Designing a minibinder for the copper chaperone PCu(A)C

The target is the copper chaperone PCu(A)C from an unclassified Salinisphaera.

Target sequence: MPNFRHRAGLIGLGCLVIGAGCAPGAPAPDCGGLRVEAPWVRLPPPGAPMQAAYFELHNPGNRRVIVTGVTSPDFKRVMMHETVDRDGQATMAHLDELSVGPGERVALRPGGAHVMLSAPPEAPAPGDSVTFELQCGAAGEATHRFEASYRRGPPSAS

Starting binder sequence: KKKKKKKKKGKKGKRFSKKNLIKFLDKLFQKLFKAVKKIKNKKLKEILKRFLKFLKVEFKKYDTNDELLEILEELEMLEFFMDMEKKKNQ

Structure prediction before any mutation:
């Protein structure tokens, strides 16, 4: 194995190398290799009409990734929002997209950006799971699925 | 036409001072308690009144900016929810 860097291990061509990353035909949800780290849904107070989810997006790749939507099979209404400060007044604004440049991290956290979703039909318990799917690209042509747990506060390792 | 469609205002929104955040929350609670009183659906009104009372108790206990920002987000989500309900009833 003489080349220590990326060899293309590509199939279509004779350059035979063990290159696993060149098989785009897989149905992997892969928003350009975007990673979702420390996902959680804040356990709602009793009677809360909406809930908030948070996570950090990390793009270890070399191309910008644009998240253009988020959905969940568990909820009918899922939206991205951010809290903005306008002359000492906080307001919530819809977020059409999140852009994550090469090597960047974009954190969703209280007081900043978050995913807002409707209340569940029954009160959730700590540790209950929500499945999310990110849509990436202008037409949502790539997706990335992840799960988040209901928690009172953020996962400790992050 | 230069439509500056969307500027990434970046994620570094300014942090509120704790004192200003507390003052803003006091006003927001007053506003939302008044708004909830006007809800016609009695069951929804009662649920949201209990929610606001619970948050007000937590607000009085909370001391860090992160805790206060959680309250702020709950109240803003309530305001958003009530705006949606208002449009739905037209």
């Amino acid at each position: 194995m003489p080349n220590f860097r990326h060899r293309a291990g590509l199939i279509g061509l004779g350059c035979l190398v063990i290159g696993a990353g060149c098989a785009p035909g897989a149905p992997a949800p892969d928003c350009g290799g975007l990673r979702v780290e420390a996902p959680w849904v804040r356990l709602p107070p009793p009677g809360a009409p909406m809930q908030a989810a948070y996570f950090e997006l990390h793009n270890p790749g070399n191309r910008r990734v644009i998240v253009t939507g988020v959905t969940s099979p568990d909820f009918k209404r899922v939206m991205m929002h951010e809290t903005v400060d306008r002359d000492g007044q906080a307001t919530m604004a819809h977020l059409d997209e999140l852009s994550v440049g090469p090597g960047e991290r974009v954190a969703l956290r209280p007081g900043g950006a978050h995913v807002m979703l409707s209340a569940p039909p029954e009160a959730p318990a700590p540790g209950d799971s929500v499945t999310f799917e990110l849509q990436c690209g202008a037409a949502g042509e790539a997706t990335h699925r992840f799960e988040a747990s209901y928690r009172r506060g953020p996962p400790s390792a992050s | 036409k230069k439509k500056k469609k969307k500027k990434k205002k970046g994620k570094k929104g300014k942090r509120f001072s704790k004192k200003n955040l507390i003052k803003f929350l006091d006003k927001l609670f007053q506003k939302l308690f008044k708004a909830v009183k006007k809800i016609k659906n009695k069951k929804l009104k009662e649920i949201l009144k209990r929610f606001l009372k619970f948050l007000k108790v937590e607000f009085k206990k909370y001391d860090t900016n992160d805790e206060l920002l959680e309250i702020l987000e709950e109240l803003e989500m309530l305001e958003f929810f009530m705006d949606m309900e208002k449009k739905k009833n037209q």

Every structure and binding outcome here comes from a model, and none has been measured.

In the starting design, our first parent, binder E73 on helix 3 hydrogen-bonds to target Y54, H114 and the G111 backbone. What is the net effect of E73A on predicted binding? A large loss. Alanine only grazes Y54 and cannot make those bonds, which probably anchored the helix.

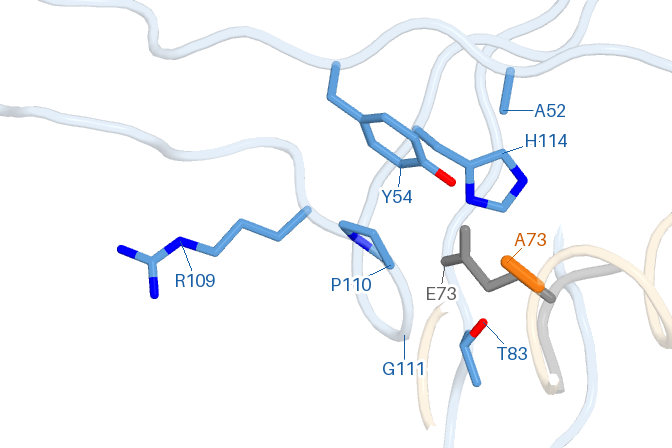
E73A near target Y54, G111 and H114, with the old side chain gray, the new one orange and target residues blue. Only one of the repeated predictions is pictured each time, with dashes for its possible hydrogen bonds; a bond that most other predictions lack is treated as absent in the text.

The next candidate shortens that same binder glutamate with E73D and adds K2R and K4Y in the N-terminal tail, where neither lysine has a steady contact. Gain, loss or no change? A predicted gain, and this becomes the parent. D73 keeps the bonds to target Y54 and G111, while the pose shifts so that binder E58 and Y62 reach target R42. The shorter acid may seat the helix better, though the tail substitutions, still without steady contacts, could contribute.

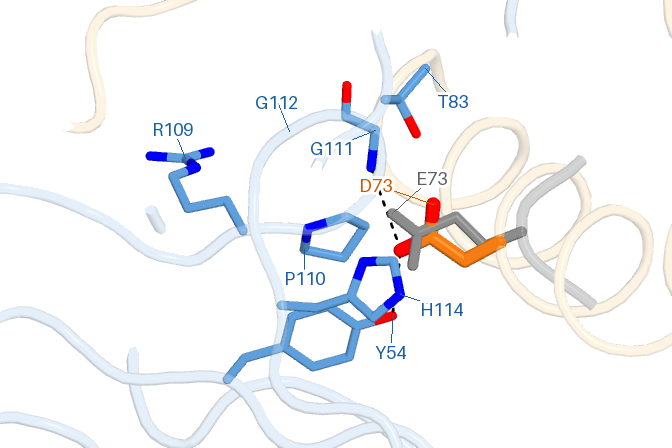
E73D beside target Y54, P110, G111 and H114.

Binder L28, on helix 1, makes no lasting contact with the target. Would L28N bind better or worse than the parent? Neither, the model predicts, and the parent stays. Asparagine is equally uninvolved, which probably explains the tolerance.

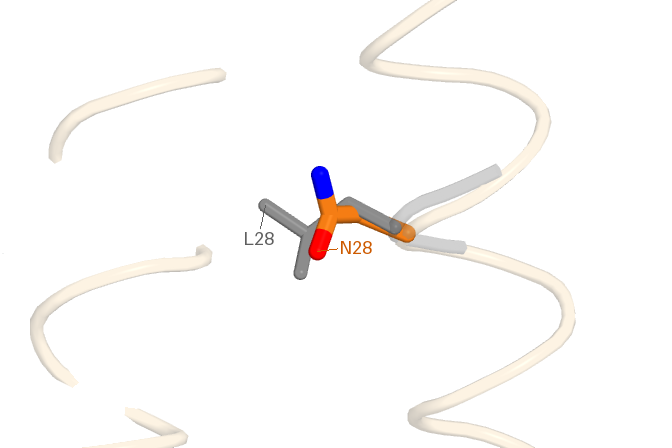
L28N, with no target residue close enough to draw.

Binder L69, on helix 3, rests against target P110 and G111. Does L69I retain, exceed or fall short of the parent's predicted binding? It falls far short. Isoleucine touches only P110, and binder E58, Y62 and E70 lose their polar links to target R42. Branching close to the backbone may make the helix sit awkwardly on this loop.

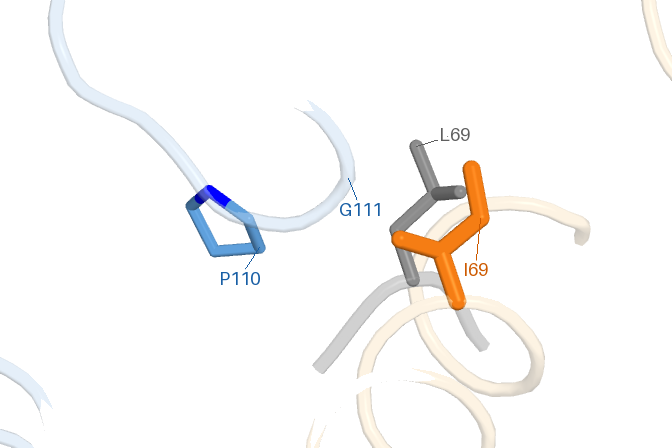
L69I against target P110 and G111.

Now take F16Y, F24K and F80E together. Binder F16 has no steady contact, F24 lies on target Q89 and A90, and F80 covers M50, M79, H81, M92 and M116. What is their net effect? A loss in predicted binding. Y16 makes only glancing contacts, K24 bonds to the target G88 backbone, and E80 touches just M116. A charge probably suits this methionine-rich patch poorly, but the substitutions cannot be separated.

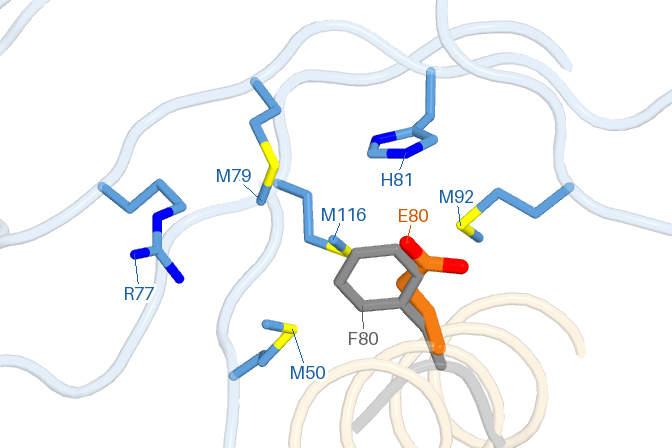
F80E among target M50, M79, H81, M92 and M116.

Another candidate combines K3E, in the unengaged tail, with D73W and F80M, replacing the binder's link to target Y54 and G111 and its ring on the methionines. Gain, loss or no change? A large predicted loss. The pose shifts, W73 loses both hydrogen bonds, and M80 reaches only target H81 and M92. Tryptophan is plausibly too bulky for this polar site, although F80M may share the blame.

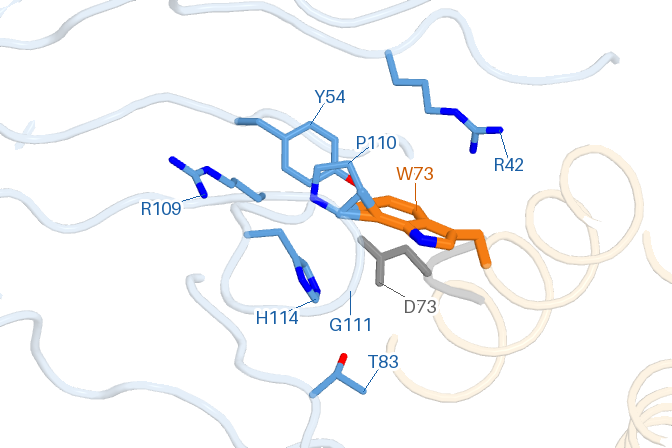
D73W near target R42, Y54, P110 and G111.

Binder D66, on helix 3, just brushes target P110. Would D66N bind better or worse? About the same in the model, so it is not kept. Asparagine brushes P110 too, suggesting that the charge matters little here.

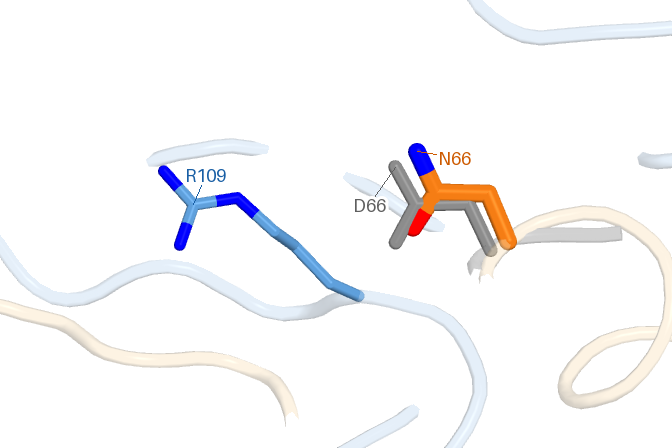
D66N near target R109.

K5P and F16Q alter binder loop residues without steady contacts, while the accompanying L69N replaces the leucine on target P110 and G111. Does this candidate retain, exceed or fall short of the parent's predicted binding? It retains it, and the parent stands. N69 keeps both contacts. Asparagine branches at the same carbon as leucine, so shape may count for more than hydrophobicity.

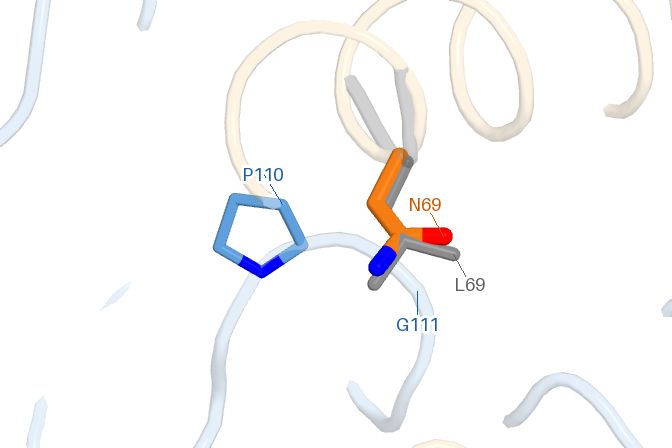
L69N against target P110 and G111.

Consider K3R, L48V and E70Q. Binder K3 is free of the target, L48 on helix 2 touches target P49, and E70 forms a salt bridge with target R42. What is the net effect on predicted binding? A large loss. R3 pairs with target E97, but V48 leaves P49, Q70 keeps a hydrogen bond without the charge pairing, and binder E58 also loses R42. Weaker hold on both R42 and the target's proline-rich loop is a likely cause.

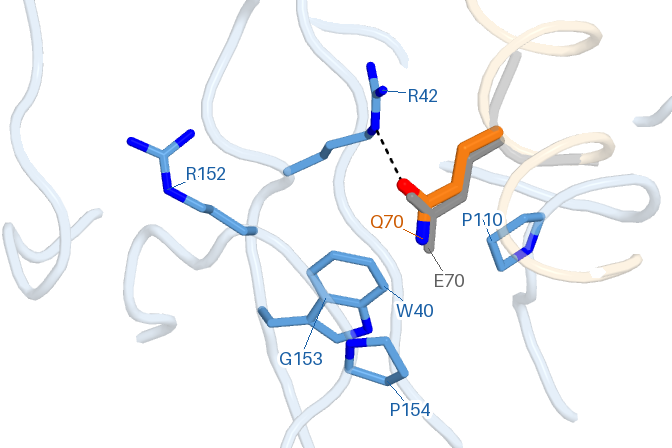
E70Q near target W40, R42 and P110.

Next come K5G and K7N, at tail positions lacking steady contacts, with F54Y, where the binder's ring lies on target P45 and P46. Gain, loss or no change? No predicted change, and none is carried forward. Y54 of the binder keeps both prolines, as expected of another aromatic ring. The tail picks up backbone bonds to target E97 and S99 without evident benefit.

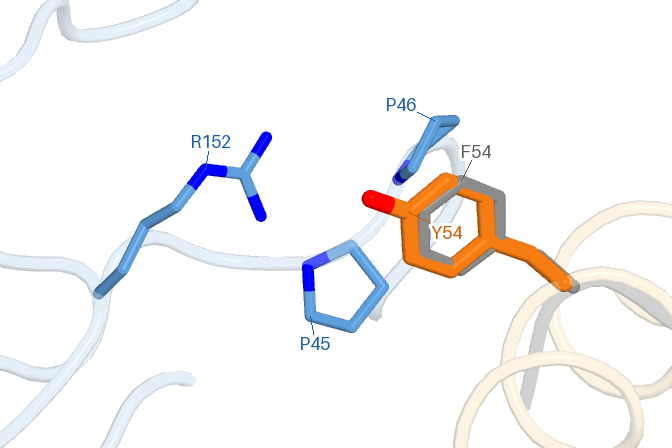
F54Y beside target P45, P46 and R152.

Binder I47, on helix 2, touches target G47. Would I47V bind better or worse than the parent? The prediction is about the same, so isoleucine stays. Valine still reaches G47, making the extra carbon seem dispensable.

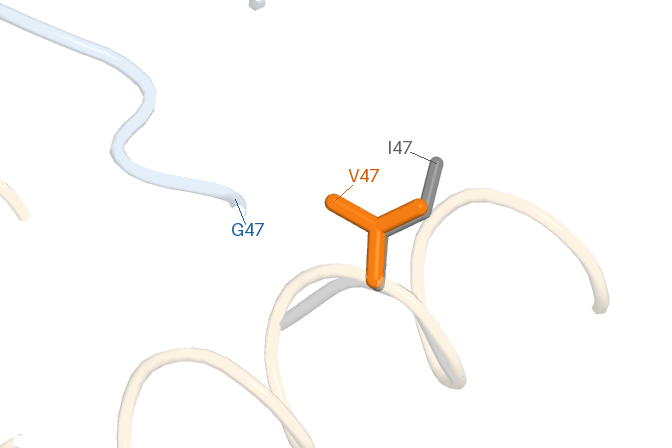
I47V against target G47.

Return to binder L69, on target P110 and G111. Does L69S retain, exceed or fall short of the parent's predicted binding? It retains it, without replacing the parent. Serine touches only P110, and binder E58 and Y62 lose target R42. Isoleucine lost these contacts too, so they cannot alone explain its result; its branching, or the additional loss of the E70 salt bridge, may be the difference.

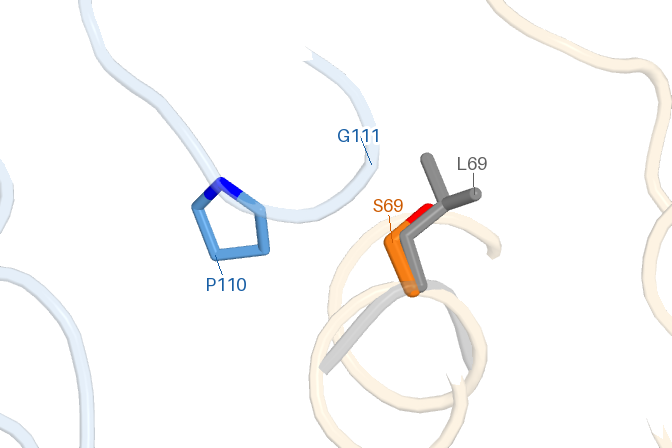
L69S beside target P110 and G111.

Binder E76, on helix 3, hydrogen-bonds to target T83 and lies along A90, T91 and M92. What is the net effect of E76T? None is predicted, and the parent remains. Threonine keeps A90 and M92, while binder D73 picks up a bond to T83, perhaps compensating.

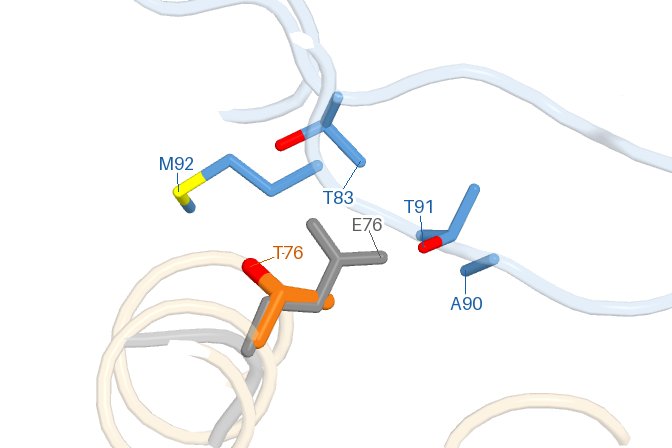
E76T near target T83, A90, T91 and M92.

I47N, E58D and D73T together alter the binder's contact with target G47, a salt bridge to R42, and the bonds to Y54 and G111. Gain, loss or no change? No change in predicted binding, so they are set aside. N47 only skims the loop, D58 keeps the bridge, and T73 trades the Y54 bond for contact with H114 while still bonding to G111. That backbone bond, absent with alanine and tryptophan, may be what position 73 most needs.

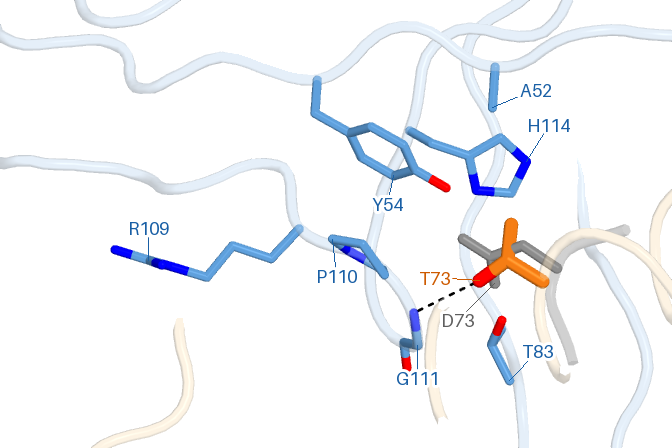
D73T near target Y54, G111 and H114.

Binder F51, on helix 2, spreads across target P45, G47, A48 and P49. Would F51V bind better or worse? Better, by prediction, and it becomes the parent. Valine touches only P45 and A48, but binder L78 now meets P49. A smaller hydrophobic side chain may let this target loop settle between helices 2 and 3.

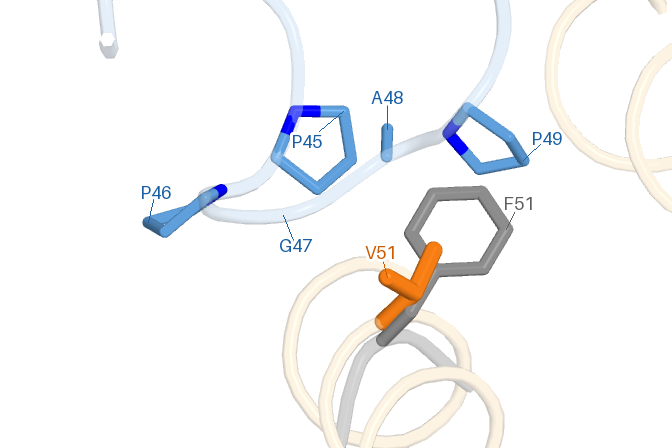
F51V against the target loop from P45 to P49.

In this parent, binder R2 forms a salt bridge with target E82, K61 has no steady contact, and M77 nestles among target M50, Q51, A52, M92 and M116. With R2K, K61E and M77N, is predicted binding retained, exceeded or reduced? Retained, and the parent stays. The pose shifts, K2 disengages and E61 remains free. N77 keeps M50 and M116 and adds a hydrogen bond to target H114, which may offset its reduced packing.

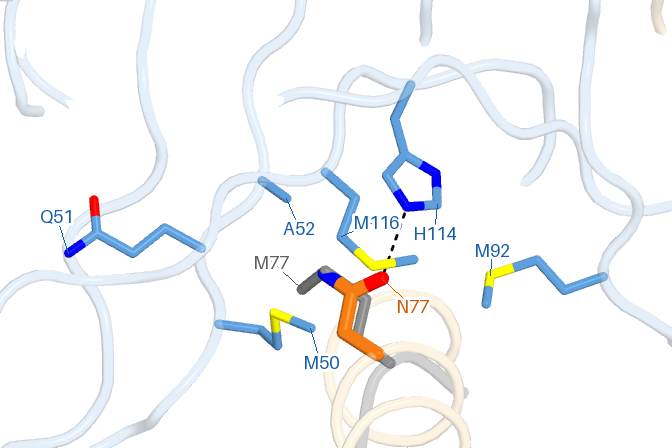
M77N among target M50, A52, M92, H114 and M116.

Binder K3 now forms a salt bridge with target E97. What is the net effect of K3L? No net effect is predicted, and lysine is kept. Leucine has no steady contact, so this bridge from a presumably flexible tail seems to add little.

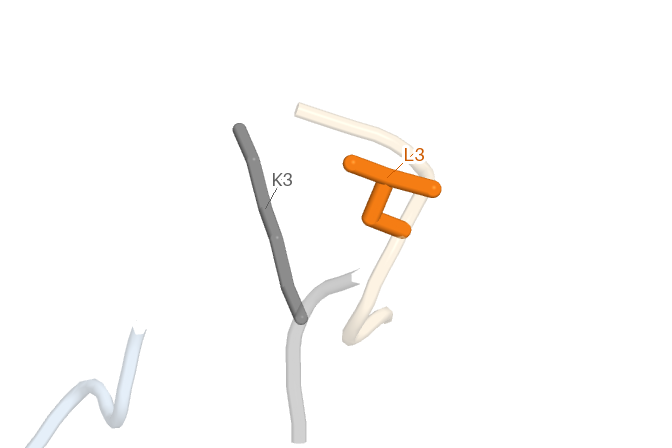
K3L, with the old binder laid onto the new pose and no target residue close enough to draw.

K1M, L48Q and M77Y replace the binder residues touching target D96, P49 and the pocket around M50, respectively. Gain, loss or no change? A large predicted loss. M1 and Q48 have no steady contacts, and binder I47 leaves target G47. Y77 bonds to target Y54 but gives up M50 and Q51. Tyrosine may crowd the pocket, or losing L48 may loosen helix 2; neither is tested alone.

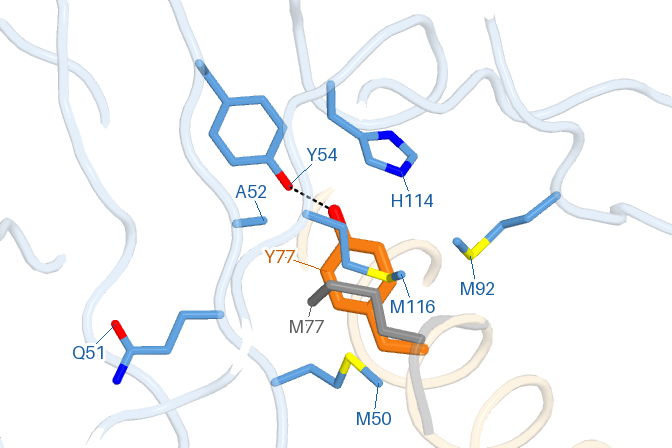
M77Y among target M50, A52, Y54, M92, H114 and M116.

The best design overall carries K2R, K4Y, E73D and F51V. It is predicted to bind far better than the start, with a confidently modelled interface.

Final binder sequence: KRKYKKKKKGKKGKRFSKKNLIKFLDKLFQKLFKAVKKIKNKKLKEILKRVLKFLKVEFKKYDTNDELLEILDELEMLEFFMDMEKKKNQ

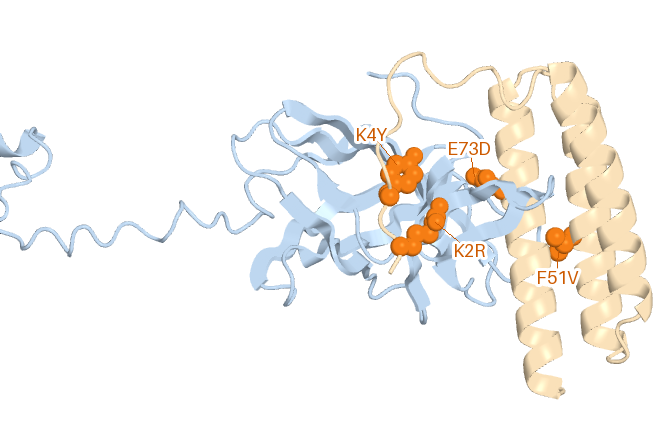
The final complex, with the target pale blue, the binder pale orange and side chains that differ from the start as orange spheres.

The predictions favor a binder whose helix 3 joins polar anchoring to hydrophobic packing. Position 73 appears to need a polar side chain that bonds to the target G111 backbone, as glutamate, aspartate and threonine do; avoid alanine and probably tryptophan. Target R42 is met by binder E58, Y62, E70 and E74, and the charge at 70 looks worth preserving. Position 69 accepts leucine, asparagine or serine, but isoleucine is disfavored.

On the target's methionine-rich patch, the predictions favor keeping binder F80 and M77, with asparagine tolerated at 77 and tyrosine suspect. Against the loop from P45 to P49, they favor valine over phenylalanine at 51, an aromatic ring at 54 and leucine at 48. The cases for F80, E70 and L48, and against tyrosine at 77, rest on combined substitutions. Binder positions 28, 47, 66 and 76 tolerate the replacements tried, and the tail's salt bridges appear to contribute little to predicted binding.